Nanobody variants against a DUF7716 domain-containing protein

The target was a DUF7716 domain-containing protein from Comamonadaceae.

Target sequence: MKNLIELKHAIKSIEKQNGWLYTKESEKLKENSEVFFYTADLNLAPDEEKTIRKKYAEEGFFPYLTKEDIEDIIENLTEQAENPSINDYIKAIIFFHENDAFIEI

Starting nanobody, numbered sequentially along the chain: QVQLVESGGGLVQAGGSLRLSCAASGSIFDVIRLGWYRQAPGKQRELVAAILEDVSTIYADSVKGRFTISRDNAKNTVYLQMNSLKPGDTAVYYCNLRKMSGSSLDRYWGQGTQVTVSS

Computed backbone of the complex, before any changes:
């Protein structure tokens, strides 16, 4: 079961989140984008986990980045800039997703 | 773990077609994202096309209607059919594969294949 939250709140509460950030790939991410975190069930086989991901895919949600990726991105941007905005963090998240590299300001 | 080898690049005149292949050394069954990226000299790498969870495809606006991404799971291969090529499509094309491994994301890149479109 997914618990939708806005992306800005996901960023602000990242330390309390676990697993994978799921997003709608059909939409450009913005601060009010609806997202959720999903943690894999250790008792499920890989094909059972794929079935769960396909159910979310039917709703338009796909795994985007891990909680750990997002923490690393936030830390990296905080070291580069004074008082980054939520939109600055979102740009950094999108950049990392597309480039497998941290944004450089 | 997984090696990706791109092929099918080359020199082609504007308006021509090329088909890129990306052969994976292992199963792509549990892959969450298969993508083609490109990088022109002096520019940042950009997404061209991706297959998401084998149910959805996305394309960059600049290639919509001209390029088609596809996969063959039996051959562990991803394809990019490129039609109506333009000089602006000139770049090194990279295959990318993202695989869920427990609670982590494994990311794999190929070595790239050059595509040159002459006017």

Every structure and binding outcome here was predicted by computation rather than measured.

The first variant, S56A/S103N/L105Y, was a predicted gain over the starting nanobody. In CDR3, Ser103 had only grazed the target, whereas Asn103 packed against target Thr39 and Ala40 and hydrogen-bonded to the Ala40 backbone. Tyr105 kept the leucine's contact with target Trp20, adding packing on Thr66 and Asp69 and a hydrogen bond to the latter. In CDR2, Ala56 lay against target Phe62, as serine had. The added contacts may have helped, and all three edits were carried forward.

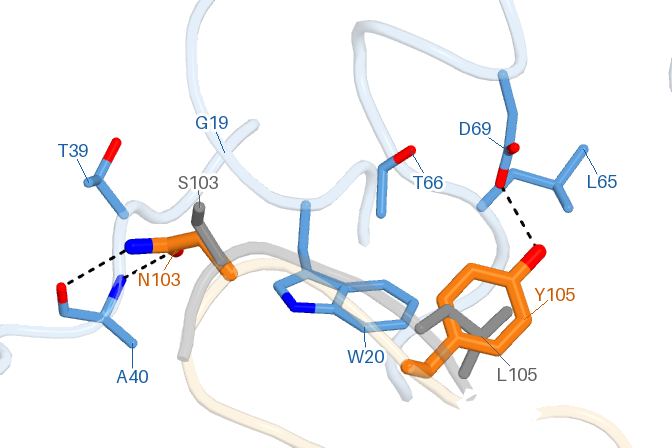
L105Y and S103N near target Trp20, Ala40 and Asp69, with old side chains gray, new ones orange and target residues blue. Throughout, dashed lines are the polar contacts of just the one model drawn; the text counts only contacts that most of the models share.

F29Y/L52Q/R107Y was computed to be strongly unfavorable against that new best design. Tyr29 in CDR1 gained contact with target Lys50, but Gln52 in CDR2 lost the leucine's packing on target Glu25. In CDR3, Tyr107 could not replace arginine's salt bridge to target Asp100, and the binder's Arg98 lost its bridge there too. No single edit could be blamed.

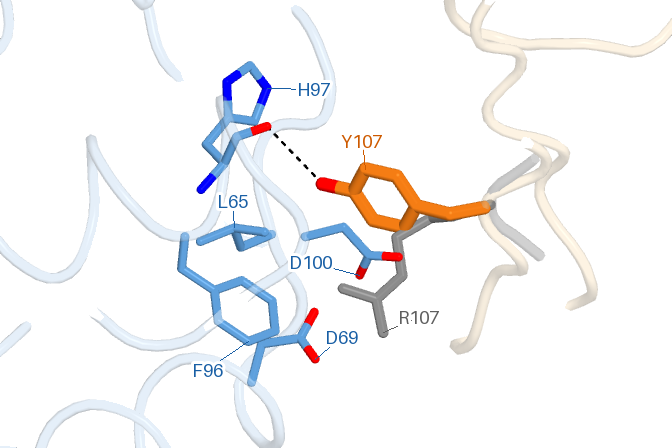
R107Y beside target Phe96 and Asp100.

R33F/N103K/Y105F gave a large predicted loss and could not be placed reliably on the target. It removed the groups behind the salt bridge from CDR1 Arg33 to target Glu25 and the hydrogen bonds to target Ala40 and Asp69, which may together have anchored the binder.

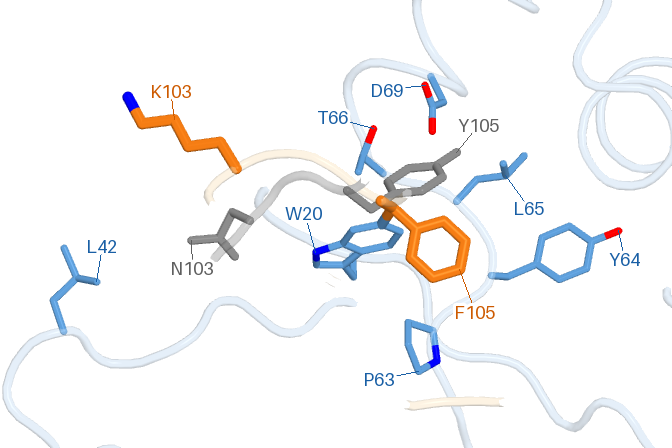
Y105F and N103K near target Trp20, Thr66 and Asp69.

D54K/I58K/S104F was expected to hurt greatly, and its binding geometry was uncertain. In CDR2, Asp54 had paired with target Lys50, which a lysine might repel, and Ile58 had packed on target Glu25. Position 104 gained a bulky ring where serine had just brushed the target.

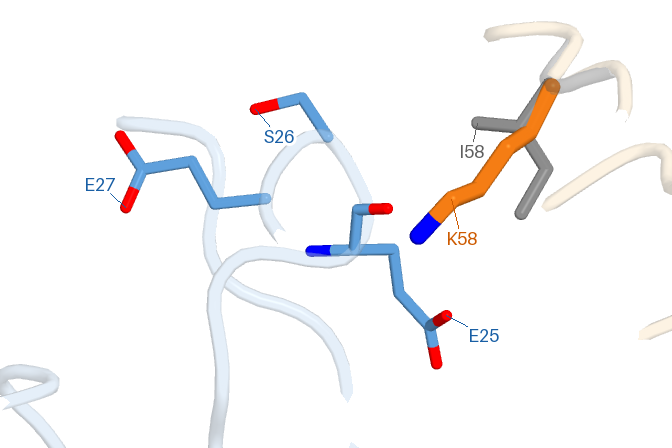
I58K, laid onto the earlier pose, near target Glu25.

For R33K/G102L/N103I, the result was a large predicted loss. Lys33 still paired with target Glu25, but the pose shifted. Gly102 had made a backbone hydrogen bond to target Trp20 and Asn103 had reached target Ala40; neither replacement held a steady contact. This stretch of CDR3 may need glycine's flexibility or asparagine's polar amide.

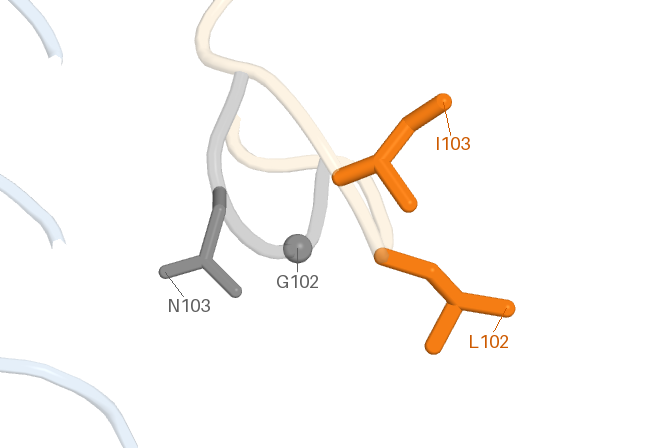
N103I and G102L, with the old binder laid onto the new pose and no target residue close enough to draw.

D30N was computed to be favorable and joined the best design so far. In CDR1, it traded a salt bridge with target Arg53 for a faint contact. Elsewhere, framework Arg45 gained a backbone hydrogen bond to target Asn99, while the binder's Asp54 lost its bridge to target Lys50. These contacts did not readily explain the gain, but the charge at position 30 seemed dispensable.

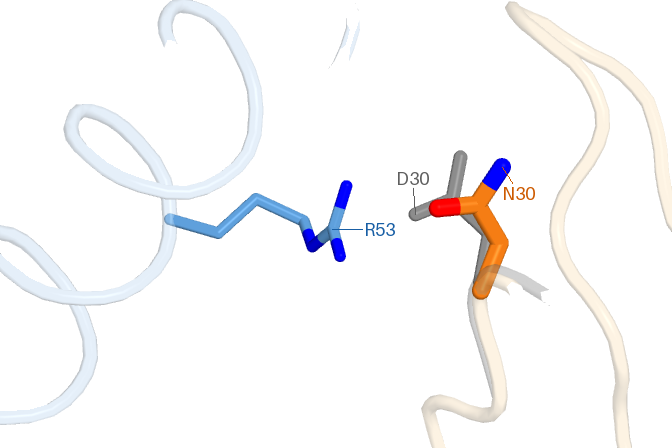
D30N beside target Arg53.

R33S/L52Y/D54S was expected to hurt badly, with no dependable pose. Serine was too short and lacked the charge to replace Arg33 at target Glu25, and tyrosine may have crowded the space Leu52 filled against target Glu25 and Phe62. Asp54 had no stable contact left to lose.

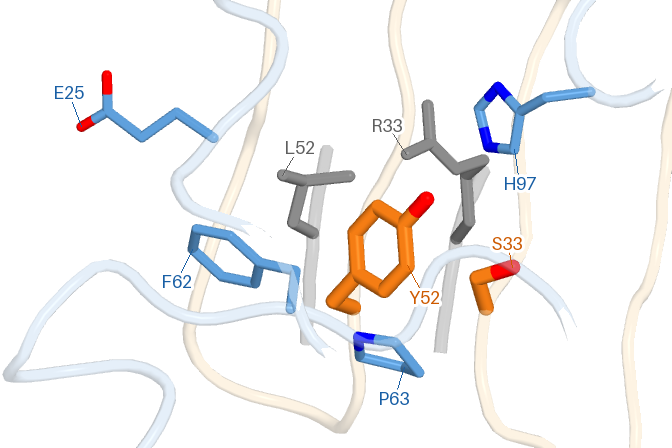
L52Y and R33S near target Glu25 and Phe62.

N30A/L52T/I58Y brought a large predicted loss and an unresolved pose. Asn30 had made little contact, but Leu52 and Ile58 had both packed on target Glu25. Shortening one and enlarging the other may have spoiled that fit.

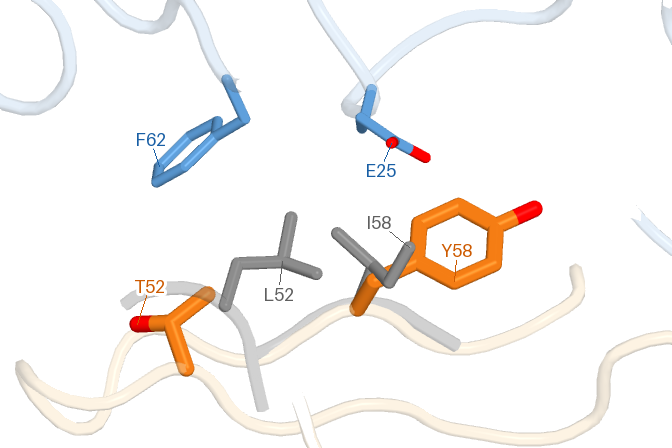
I58Y and L52T, laid onto the earlier pose, near target Glu25 and Phe62.

R33K on its own was computed to be unfavorable. Lysine kept the positive charge, yet here it lost the salt bridge to target Glu25 and only skimmed target His97. The binder's Arg98 also stopped packing on His97. Arginine's longer reach and broad guanidinium group probably suited this site better.

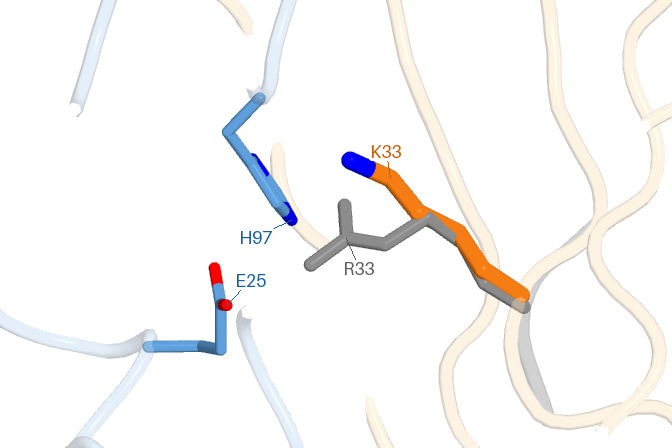
R33K with target Glu25 and His97.

E53Y/S104V/Y105W was a large predicted loss. In CDR2, Tyr53 replaced glutamate's salt bridge to target Arg53 with a hydrogen bond, while Val104 remained peripheral. Trp105 still packed on target Trp20 but turned from Asp69 toward Pro63 and Tyr64. The binder's Ile32 and Gly102 lost their Trp20 contacts, suggesting that the added bulk disturbed its neighbors.

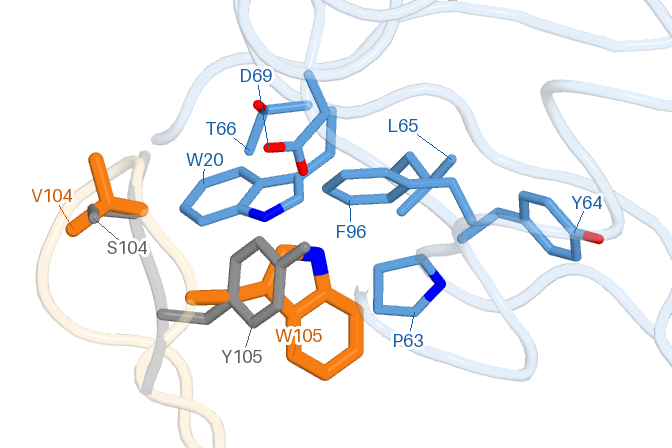
Y105W and S104V near target Trp20, Pro63 and Tyr64.

R33N/R98S/R107N was computed to be highly unfavorable and yielded no trustworthy complex. Besides the arginines paired with target Glu25 and Asp100, it removed CDR3 Arg98, which had packed on target His97 and hydrogen-bonded to both its side chain and its backbone. Shedding so much positive charge at once probably suited this acidic surface poorly.

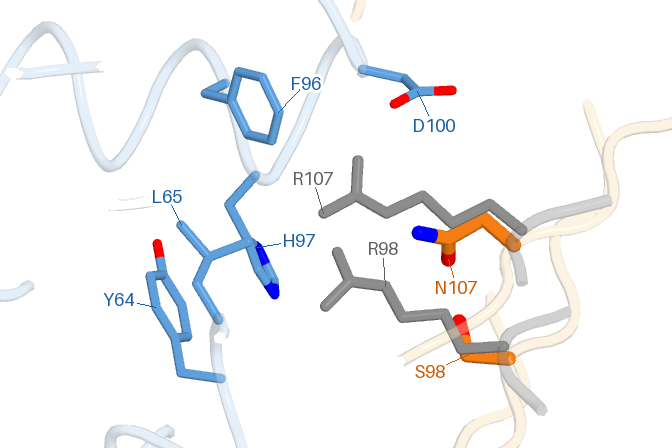
R107N and R98S, laid onto the earlier pose, near target His97 and Asp100.

I32A was expected to hurt severely. This CDR1 isoleucine had packed on target Trp20 and Pro63, whereas alanine scarcely reached Pro63. The binder's Val55 also lost target Phe62, and its Tyr105 lost the hydrogen bond to target Asp69. As a lone edit, it suggested that hydrophobic bulk here supported the surrounding interface.

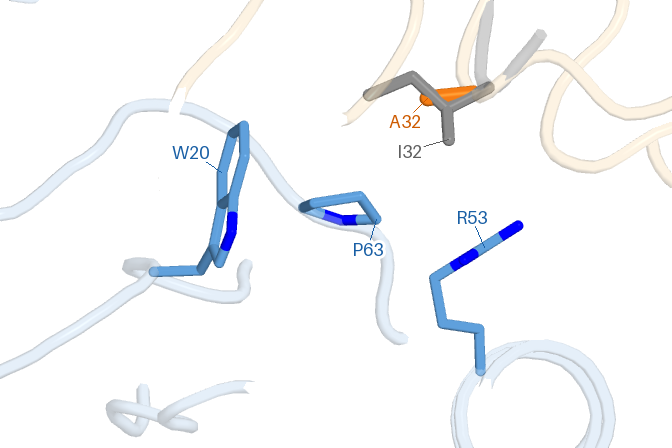
I32A beside target Trp20, Arg53 and Pro63.

With N30Y/E53Y/D54V came a large predicted loss. Tyr30 packed on target Lys50, and Val54 made no lasting contact. Tyr53 lay on target Phe62 and Pro63 but gave up the salt bridge to target Arg53, while the binder's Arg33 left target Glu25. The new aromatic packing apparently did not make up for the lost charge pairs.

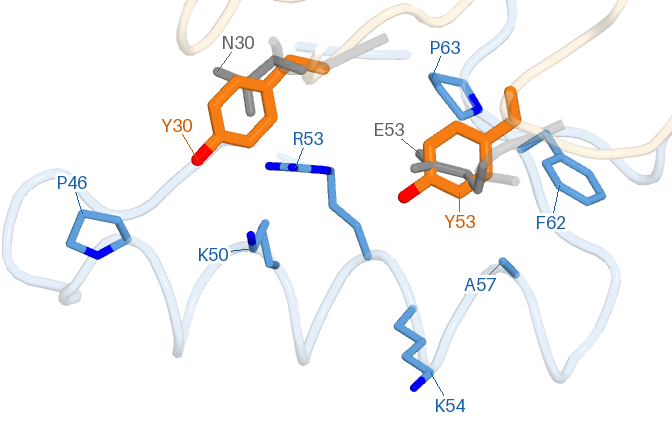
E53Y and N30Y near target Lys50, Arg53 and Phe62.

E53W/G102H/R107S was computed to be very unfavorable, and no clear pose emerged. It removed the charges paired with target Arg53 and Asp100 and put a ring on the glycine that had bonded to target Trp20. Their separate effects could not be distinguished.

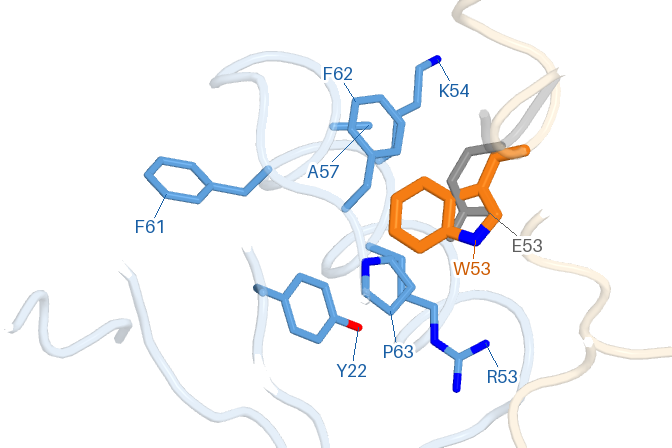
E53W near target Arg53 and Phe62.

Y105K was a predicted loss. Lysine still packed on target Trp20 and formed a salt bridge with Asp69, but lost the Thr66 contact, and the binder's Arg45 lost its backbone hydrogen bond to target Asn99. The cost of stripping water from a charged group beside Trp20 may have outweighed the new bridge.

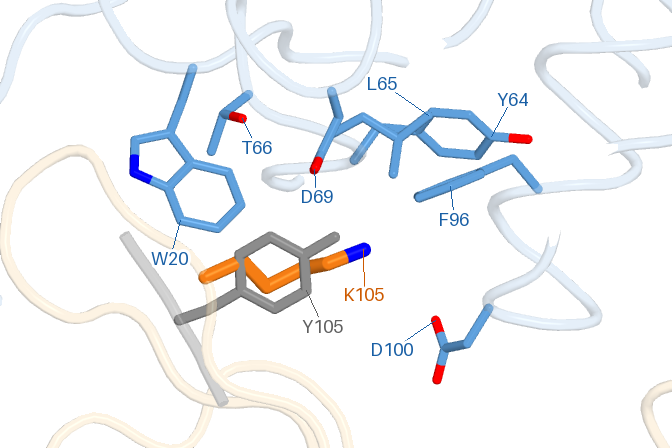
Y105K near target Trp20, Thr66 and Asp69.

Y105N was computed to be about neutral, so Tyr105 stayed. Asparagine preserved the packing on target Trp20 and the hydrogen bond to Asp69, though not the Thr66 contact. An aromatic ring therefore seemed unnecessary here.

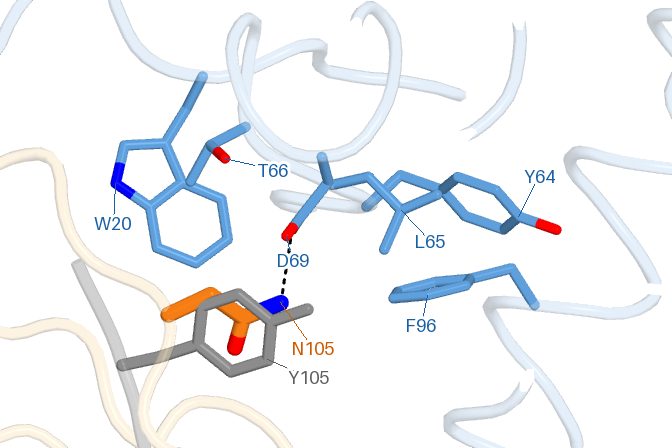
Y105N near target Trp20 and Asp69.

R33S/E53A/R98K was expected to hurt substantially, and its placement was unreliable. It stripped out the partners of target Glu25 and Arg53, and lysine may have been unable to reproduce arginine's hydrogen bonds to target His97.

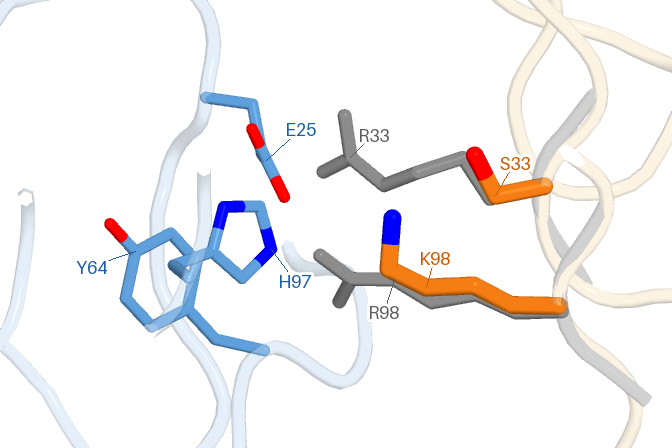
R98K and R33S, laid onto the earlier pose, near target Glu25 and His97.

L52N/E53M/R107N produced a large predicted loss, without a credible pose. Leu52 and Glu53 had both packed on target Phe62; the first became polar and the second lost its charge opposite target Arg53. The arginine paired with target Asp100 went too, leaving the cause uncertain.

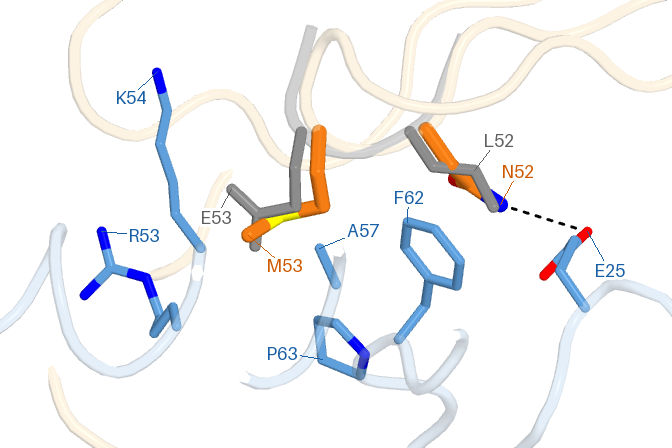
E53M and L52N near target Glu25, Arg53 and Phe62.

S104T/Y105L/R107N was expected to help and was kept. Thr104 only grazed the target, like serine before it. Leu105, the starting residue, retained target Trp20 but gave up Thr66 and Asp69. Asn107 still packed on target Asp100, without the salt bridge or the hydrogen bond to the target's Phe96 backbone. The contacts did not explain the gain, though those polar bonds were evidently dispensable in this combination.

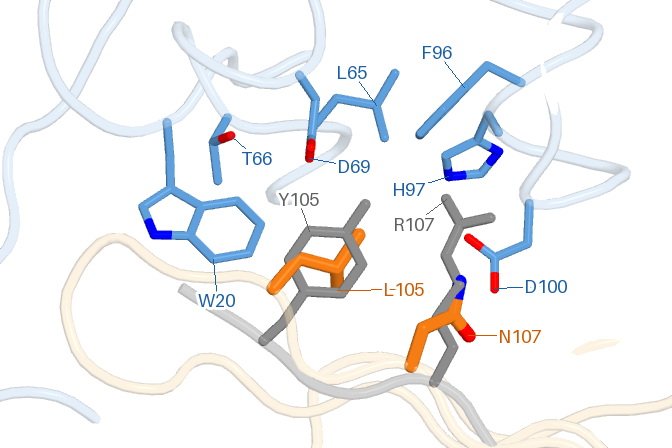
Y105L and R107N near target Trp20, Asp69 and Asp100.

That variant was the best overall, a large predicted gain over the start with a confidently modelled interface. It carried D30N/S56A/S103N/S104T/R107N.

Final nanobody: QVQLVESGGGLVQAGGSLRLSCAASGSIFNVIRLGWYRQAPGKQRELVAAILEDVATIYADSVKGRFTISRDNAKNTVYLQMNSLKPGDTAVYYCNLRKMSGNTLDNYWGQGTQVTVSS

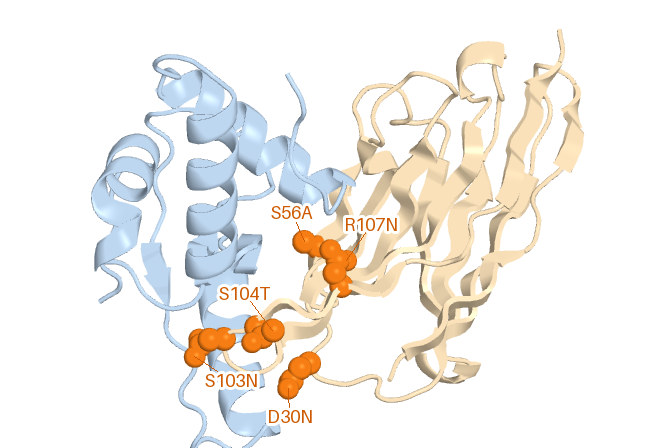
The final complex, with the target pale blue, the binder pale orange and side chains that differ from the start as orange spheres.

The predictions favored hydrophobic cover for target Trp20 and Pro63, supplied by binder Ile32 and Met100, with Leu105 also on Trp20. Target Phe62 was covered by binder Leu52, Val55 and Ala56. Around this core, they favored binder Arg33 opposite target Glu25, binder Glu53 opposite target Arg53, and binder Arg98 at target His97. Binder Gly102 and Asn103 supplied hydrogen bonds to target Trp20 and Ala40, while framework Tyr37, Gln44, Arg45 and Trp109 met the target between Phe95 and Asp100. Neutral asparagine served at binder positions 30 and 107.

The clearest things to avoid were shrinking binder Ile32 and placing lysine at position 33 or 105. Replacing binder Leu52, Glu53, Arg98 or Gly102 was also disfavored, although only ever alongside other edits. An extra salt bridge was no guarantee of a predicted gain; preserving the fit of the hydrophobic core and its polar partners appeared to matter more.